Editing a nanobody against a DUF6974 domain protein

The target is a DUF6974 domain-containing protein from Alphaproteobacteria, and the sequence used here may be just one domain of it. The site lies where several of its strands meet its helices, and it offers a mix of aromatic, aliphatic, polar and charged side chains. The binder is a nanobody, a single antibody domain, which starts out touching this site with its CDR2 and CDR3 loops.

Target sequence: MSYNIFTFPSEAQMLLHIKLWEEHFPAMFEKLKEKGCTAYSYNQVWNSPGTFKTSVMYEYESPEAFKACQNVMKEFAAPLMGEIKATGAVIEASRNVIRHSARVS

Starting nanobody: QVQLVESGGGLVQPGGSLRLSCAASGSDFSEYDHGWYRQAPGKQRELVAHINVASLTMYADSVKGRFTISRDNAKNTVYLQMNSLKPEDTAVYYCNEWEYVNPFDPYIDEKDVTSWGQGTQVTVSS

A model of the two together, with the target as the first chain:
Amino acid sequence: MSYNIFTFPSEAQMLLHIKLWEEHFPAMFEKLKEKGCTAYSYNQVWNSPGTFKTSVMYEYESPEAFKACQNVMKEFAAPLMGEIKATGAVIEASRNVIRHSARVS
Amino acid sequence: QVQLVESGGGLVQPGGSLRLSCAASGSDFSEYDHGWYRQAPGKQRELVAHINVASLTMYADSVKGRFTISRDNAKNTVYLQMNSLKPEDTAVYYCNEWEYVNPFDPYIDEKDVTSWGQGTQVTVSS
């Protein structure tokens, strides 16, 4: 499971990142799930006054799925790198082993 | 054309300290991630430390709490402060540079390094 926090210099740059994500992620996720990405959520941080942050969580079925998804993400990012850099996003990344989880079904 | 030049290596006793410097030229330093790899004789090259464009850091477990990476964008220089040195830290230390790696789920991979320095030898022995 990956958990990443994005921090932005301004609200406008955070909103640009949200827009880019929402515009491009549905097509990217269709390919990610073919490679073993099993869940994601993209979030705007609600309770950080004076800061502008979003976050994303990804679940992968295996370490091999994580690595396969890296290539898909790089392909989608390549034509967008100028716009992504314009957001000023700074990323804190973490790789996590899920110790416990549950879903309501 | 990017050039990365390491300095500050040398011979030091166990428990000692060294500060490595890496001067960069020919690139827009503030737009790149930087880091240090090391390679001991007969071993695979390993990531030591990484610092992103906003100065957020990541470390190998073997050096956490002992090594500190920092950057000075005004001087186009990245530093590695190495404290409490052990014989196991003996290696050639390479400075390196990355363009943005996968902005959607970042992963630091040696294959994505865009530039390497020539290396500086660090030897820790009594």

Every structure and outcome here comes from calculation, with no affinity measured. Residues are numbered sequentially along each chain, not by an antibody scheme. Each mutant is made from the best design so far, the incumbent, and compared with it.

Mutant 1. With tyrosine in place of Asp105, in the nanobody's CDR3, the predicted effect is negative. The aspartate hydrogen-bonds to the target's Ser2, Asn4 and Tyr60, forms a salt bridge with Arg95, rests against Tyr58 and Met73, and has a backbone hydrogen bond with Gln70. The mutant cannot be placed on the target with confidence, so its contacts are unknown. A bulky, neutral ring is probably a poor substitute for a compact carboxylate among so many hydrogen-bond donors.

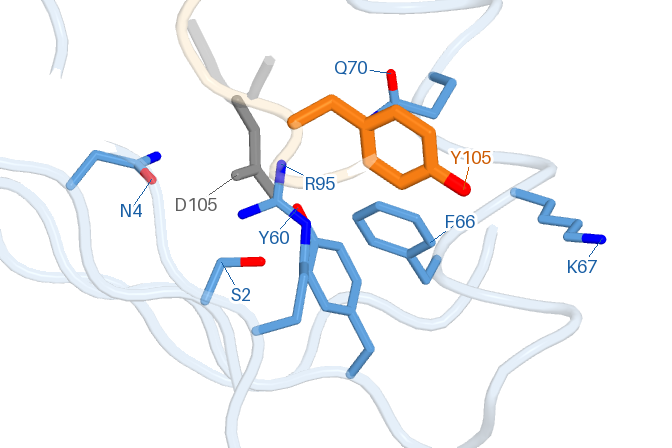
Tyrosine (orange) in place of Asp105 (gray), laid onto the earlier pose, with target residues including Ser2, Asn4, Tyr60 and Arg95 in blue. These views use one predicted model apiece and draw its polar contacts as dashes; a bond that most other predictions lack is treated as absent in the text.

Mutant 2. Asparagine in place of Asp105 is disfavored by the calculation, and it too yields no reliable pose. Asparagine is nearly the same size as aspartate, but it has no charge and trades an accepting oxygen for a donating amide group. Shape alone therefore seems insufficient. The target's polar cluster appears to call for the carboxylate itself.

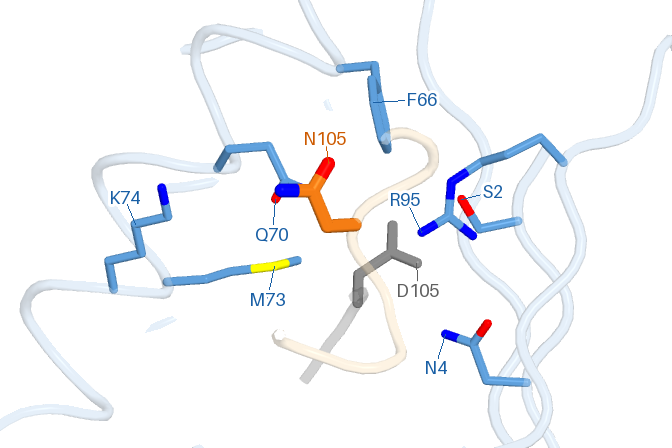
Asparagine in place of Asp105, laid onto the earlier pose near the target's Ser2, Asn4, Gln70 and Arg95.

Mutant 3. Threonine in place of Glu31, in CDR1, comes together with histidine in place of Asp105, and the mutant is expected to be a weaker binder. Glu31 has no lasting contact with the target, while Asp105 holds the network described above. The new pose is too uncertain to interpret. Losing the aspartate is the likelier cause, given the previous mutants, though the two edits are not separated.

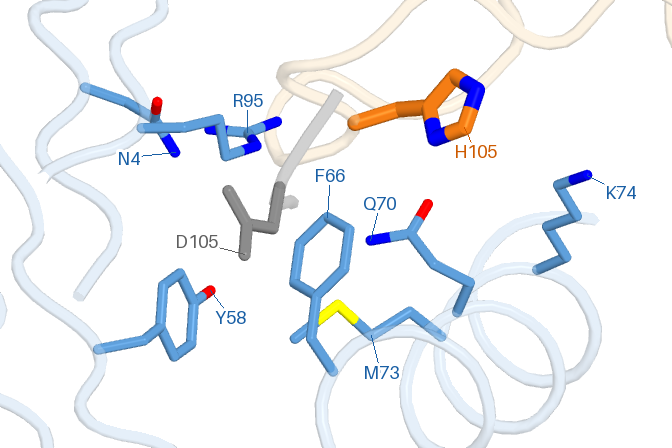
Histidine in place of Asp105, laid onto the earlier pose among the target's Asn4, Tyr58, Gln70 and Arg95.

Mutant 4. Glutamate in place of Ser55, in CDR2, is favored by the calculation. The serine makes no persistent contact, whereas the glutamate lies against the target's Lys85 and forms a salt bridge with it. The longer, acidic side chain can reach a positive charge on the helix that serine leaves unused, which plausibly explains the gain. This mutant becomes the incumbent.

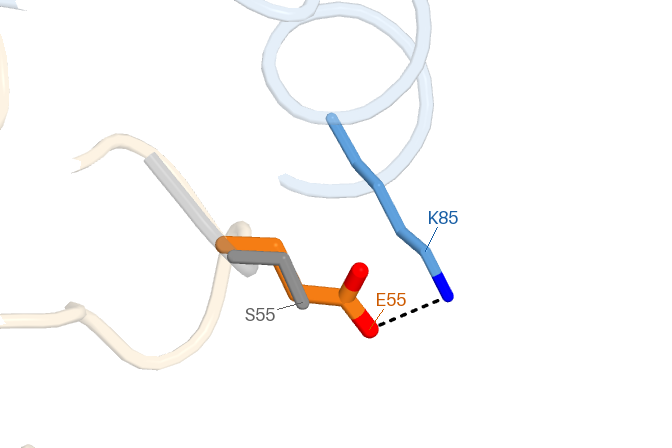
Glutamate in place of Ser55 beside the target's Lys85, with the old binder laid onto the new pose.

Mutant 5. For tyrosine in place of His34, in CDR1, the predicted effect is positive. Neither side chain stays in touch with the target, so the contacts do not explain the result. An indirect influence on the nanobody's own loops is possible, but that is conjecture. Tyr34 joins Glu55 in the new incumbent.

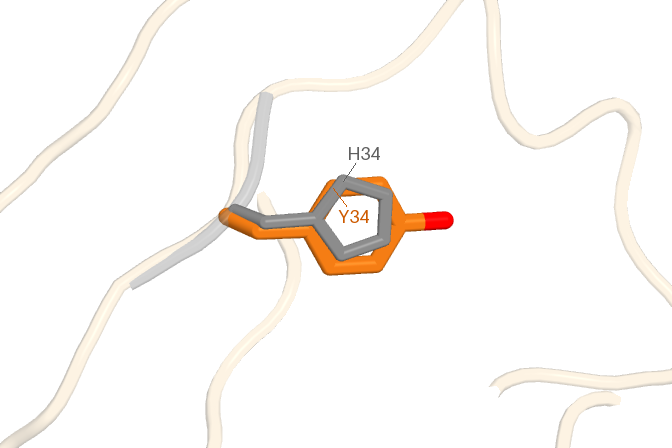
Tyrosine in place of His34, with no target residue close enough to be drawn.

Mutant 6. Glycine in place of Tyr59, in CDR2, and glutamate in place of Pro106, in CDR3, give what is expected to be a weaker binder. The tyrosine leans on the target's Val90, a contact that glycine gives up. Glu106 keeps proline's contact with the target's Ile91 and shows backbone hydrogen bonds with Asn4 and Arg95. Elsewhere, the nanobody's Val53 leaves the target's Met81, and its Ala54 moves from Ile84 and Lys85 to Val90. The nanobody's Pro103 and Asp112 pick up the target's Met81 and Lys74, respectively. Both edits add backbone freedom and may unsettle the loops, but neither can be blamed alone.

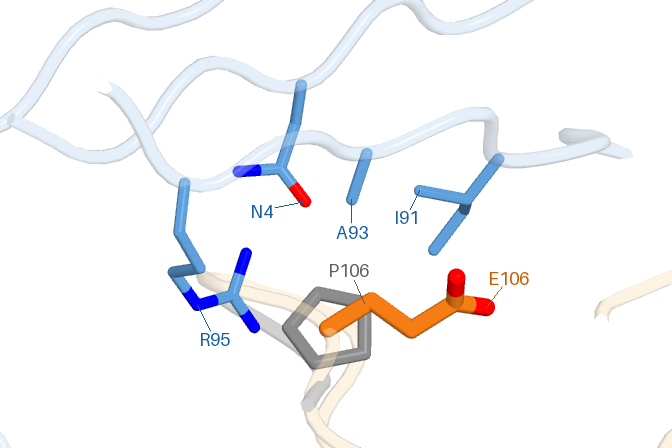
Glutamate in place of Pro106, with the target's Asn4, Ile91, Ala93 and Arg95.

Mutant 7. Isoleucine in place of Thr57, in CDR2, is combined with tyrosine in place of Asp105, and the predicted effect is strongly negative. In the incumbent, Thr57 pairs backbone to backbone with the target's Ala89 and Ile91, much as neighboring strands do in a sheet. Asp105 still hydrogen-bonds to the target's Ser2, Asn4 and Tyr60, although its salt bridge with Arg95 no longer appears. The mutant has no dependable pose. Tyr105 is already disfavored on its own, so this says little about isoleucine at position 57.

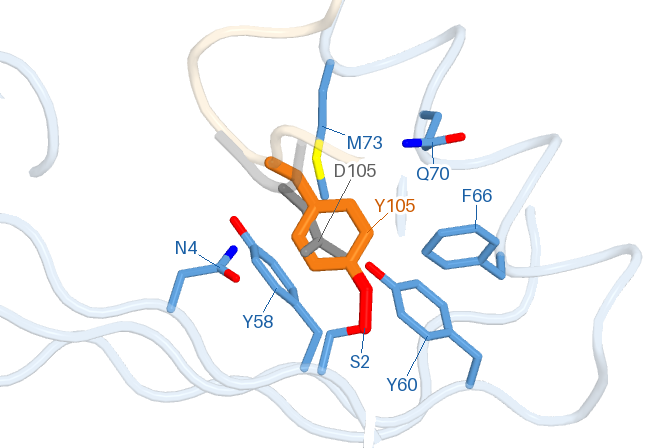
Tyrosine in place of Asp105, with the target's Ser2, Asn4, Tyr58, Tyr60 and Gln70.

Mutant 8. With phenylalanine in place of Tyr107, in CDR3, the predicted effect is neutral. Both rings sit against the target's Phe66 and Arg95. The edit removes only a hydroxyl group, which suggests that the ring supplies whatever this position contributes. The incumbent keeps its tyrosine.

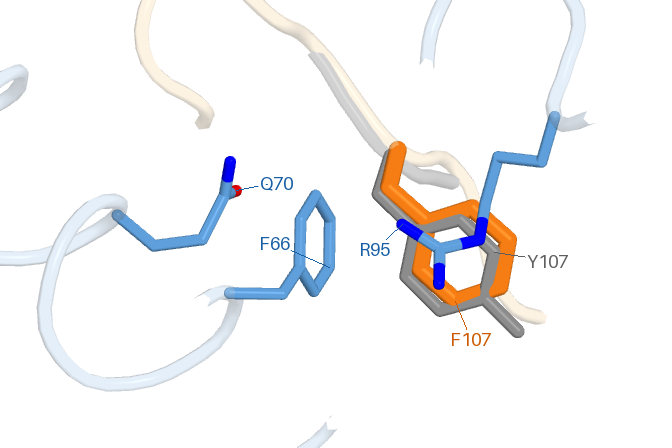
Phenylalanine in place of Tyr107, next to the target's Phe66, Gln70 and Arg95.

Mutant 9. Methionine in place of Leu56 and leucine in place of Met58, both in CDR2, are heavily disfavored by the calculation. Leu56 nestles against the target's Ile84, Ala89 and Ile91. Methionine keeps both isoleucines, loses Ala89 and reaches Phe6. Position 58 touches the target's Ile91 before and after, and the nanobody's Pro103 gains the target's Met81. These modest shifts do not explain so large a drop, and either edit could be responsible. Even exchanges between similar hydrophobic residues can be costly in the model.

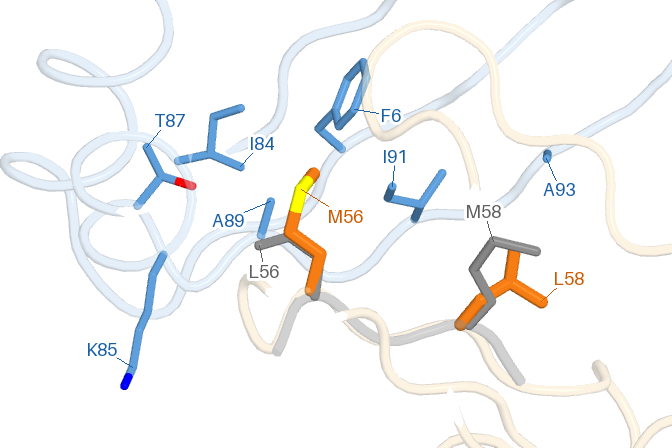
Methionine in place of Leu56 and leucine in place of Met58, with the target's Phe6, Ile84, Ala89 and Ile91.

Mutant 10. A mutant with valine in place of Tyr100 and lysine in place of Asp105, both in CDR3, is expected to be a much weaker binder. Tyr100 lies against the target's Lys74 and Met81 and hydrogen-bonds with Lys74, including to its backbone. No trustworthy pose remains after the edits. Lysine reverses the charge at position 105, near the target's Arg95, and valine removes a large ring, so both could contribute.

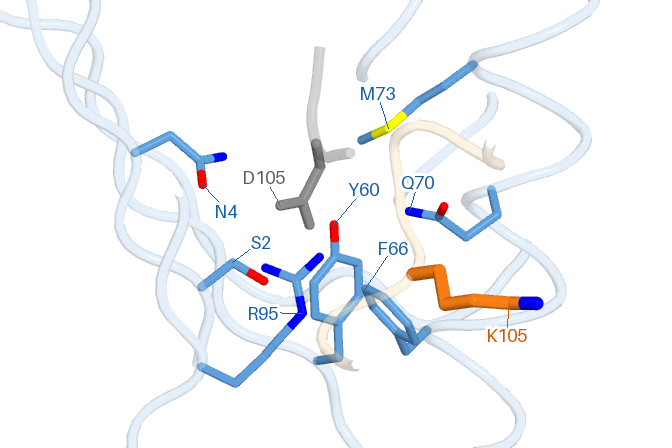
Lysine in place of Asp105, laid onto the earlier pose near the target's Ser2, Asn4, Tyr60 and Arg95.

Mutant 11. Valine in place of Tyr100, now alone, has a negative predicted effect. The valine only grazes the target's Lys74 and Met81, and the hydrogen bonds are gone. It is probably too short to cover the helix as tyrosine does, and it has no hydroxyl to offer. The drop is smaller than in the previous mutant, which implies that Lys105 adds a penalty of its own there.

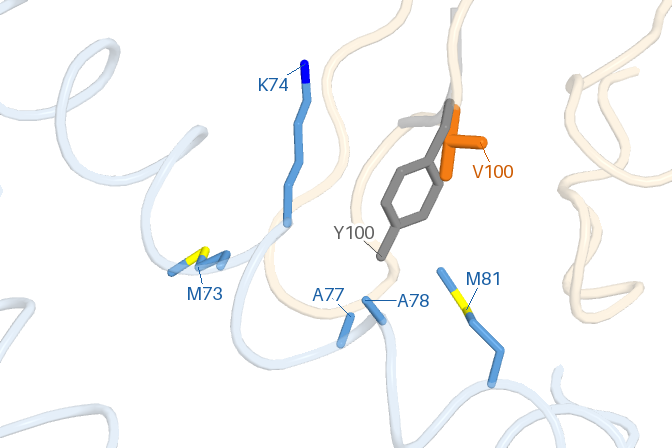
Valine in place of Tyr100, facing the target's Lys74, Ala77, Ala78 and Met81.

Mutant 12. The calculation disfavors valine in place of Ala54, in CDR2. Alanine touches the target's Ile84 and Lys85, and valine keeps both while adding Met81. Extra contact evidently need not mean a better fit. The branched side chain may crowd the helix or strain the loop, though the contacts themselves do not show this.

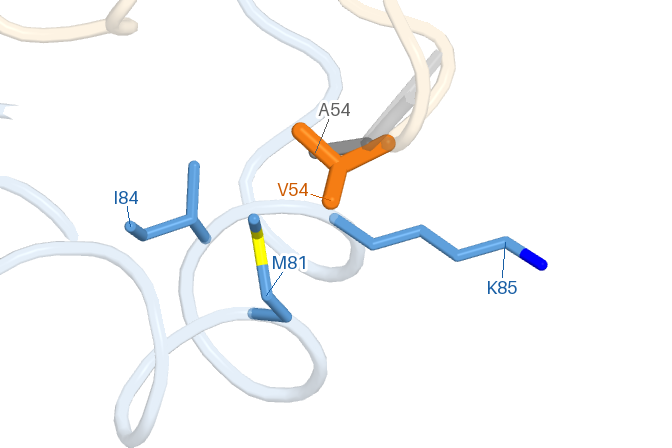
Valine in place of Ala54, against the target's Met81, Ile84 and Lys85.

Mutant 13. Glycine in place of Ala54 is expected to make a weaker binder. It forms a hydrogen bond between its backbone and that of the target's Lys85, but loses alanine's packing against Ile84 and Lys85. It may also loosen the loop. With both a larger and a smaller residue disfavored, a methyl group seems to be about the size this spot accommodates.

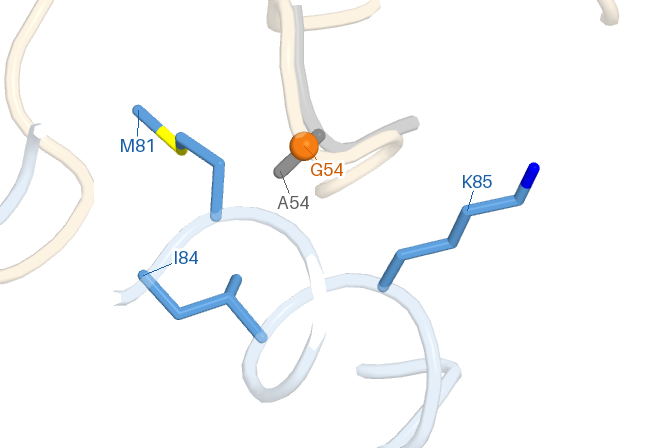
Glycine in place of Ala54, with the target's Met81, Ile84 and Lys85.

Mutant 14. For lysine in place of Leu56, the predicted effect is negative and large. The lysine abandons the target's Ile84, Ala89 and Ile91 and lies against Glu92 instead. The nanobody's Val53 and Ala54 also lose their hold on the target's Met81, Ile84 and Lys85. In CDR3, Tyr100, Val101 and Pro103 gain the target's Ile91, Lys74 and Met81, respectively. It appears that lysine does not settle into leucine's spot and that CDR2 shifts off the helix with it.

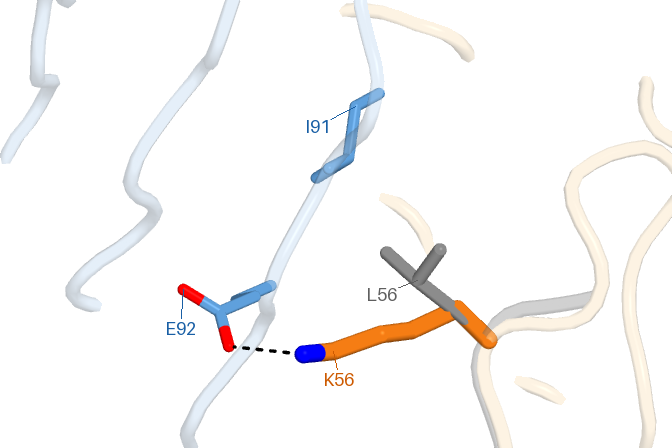
Lysine in place of Leu56 near the target's Ile91 and Glu92, with the old binder laid onto the new pose.

Mutant 15. With glutamate in place of Leu56 and arginine in place of Trp98, in CDR3, the nanobody is expected to be a stronger binder. Glu56 retains leucine's contacts with the target's Ile84, Ala89 and Ile91, presumably through the carbon portion of its side chain, so a charge is not ruled out here. Position 98 has no lasting target contact before or after, but its neighbor Glu99 gains a salt bridge with the target's Lys74. That bridge may help, although neither edit is tested alone and the credit cannot be divided. Both pass into the incumbent.

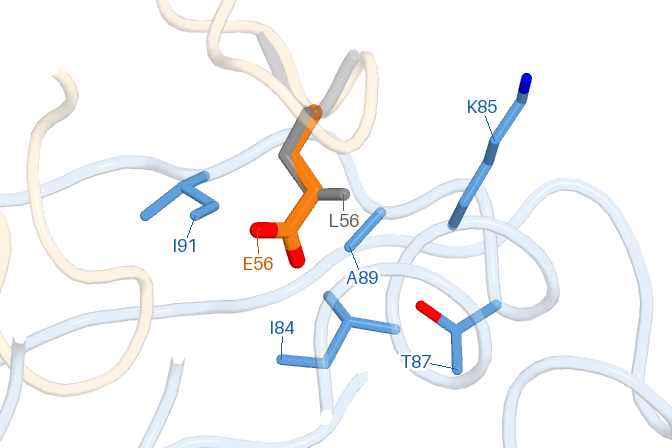
Glutamate in place of Leu56, among the target's Ile84, Lys85, Thr87, Ala89 and Ile91.

Mutant 16. Arginine in place of Asn102, in CDR3, is strongly disfavored by the calculation. The asparagine hydrogen-bonds to the target's Gln70 and fits against Met73 and Lys74, while the mutant cannot be positioned reliably. Arginine is likely too long for this space, and it would bring a positive charge close to the target's Lys74.

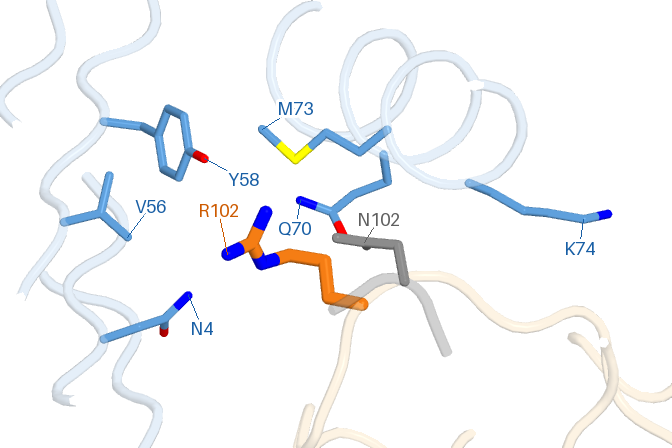
Arginine in place of Asn102, with the target's Tyr58, Gln70, Met73 and Lys74.

Mutant 17. Leucine in place of Glu55, together with tyrosine in place of Asn102, has a sharply negative predicted effect. Leucine still touches the target's Lys85 but cannot form the salt bridge. Tyrosine keeps the target's Lys74 while losing Met73 and the hydrogen bond to Gln70. Nearby, the nanobody's Phe104 loses its backbone hydrogen bond with the target's Asn4. The result fits both a useful charge at position 55 and limited room at 102, without showing which matters more.

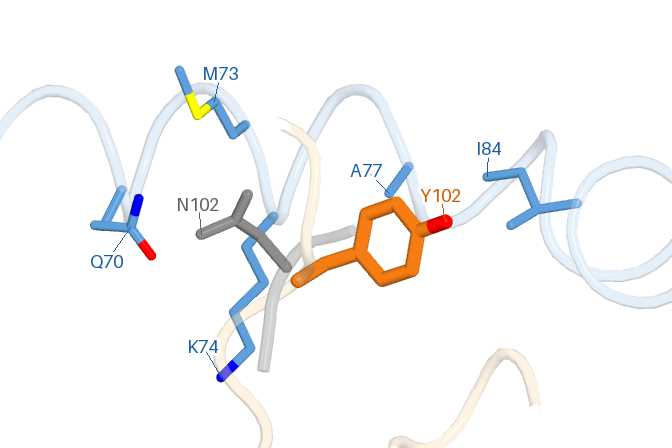
Tyrosine in place of Asn102, beside the target's Gln70, Met73, Lys74 and Ala77.

The best design overall is mutant 15, which carries Tyr34, Glu55, Glu56 and Arg98. It is expected to be a much stronger binder than the starting nanobody, and its interface is modelled with confidence.

Final nanobody: QVQLVESGGGLVQPGGSLRLSCAASGSDFSEYDYGWYRQAPGKQRELVAHINVAEETMYADSVKGRFTISRDNAKNTVYLQMNSLKPEDTAVYYCNEREYVNPFDPYIDEKDVTSWGQGTQVTVSS

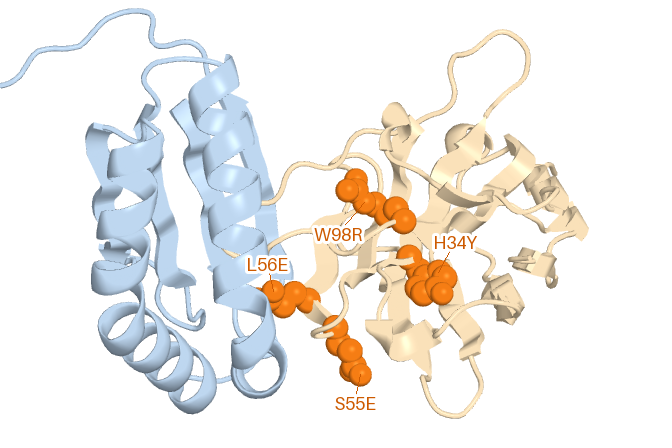
The final complex, with the target in pale blue, the nanobody in pale orange and the side chains that differ from the start as orange spheres.

What does this target want from a binder? In CDR3, the predictions favor aspartate at 105, facing the target's Ser2, Asn4 and Tyr60, and a compact, polar asparagine at 102 for Gln70. They prefer tyrosine to valine at 100, along the target's Lys74, and accept either tyrosine or phenylalanine at 107, against Phe66 and Arg95. The nanobody's Phe104 sits among the target's Trp21, Met28, Met73, Phe76 and Ala77, with Pro103 beside it on the helix. Both look central, though neither is edited here.

In CDR2, the predictions favor alanine at 54, glutamate at 55 for the target's Lys85, and a residue at 56 that stays against Ile84, Ala89 and Ile91, as leucine does and as glutamate does when paired with Arg98. The modelled interface also includes Thr57's backbone pairing with the target, Tyr59 on its Val90, and salt bridges from the nanobody's Glu99 and framework Lys64 to the target's Lys74 and Glu92. Away from the contacts, tyrosine is favored at 34 for reasons that remain unclear. The edits to avoid, by these calculations, are losing the carboxylate at 105, adding bulk at 102, shrinking 100, resizing 54 and putting lysine at 56.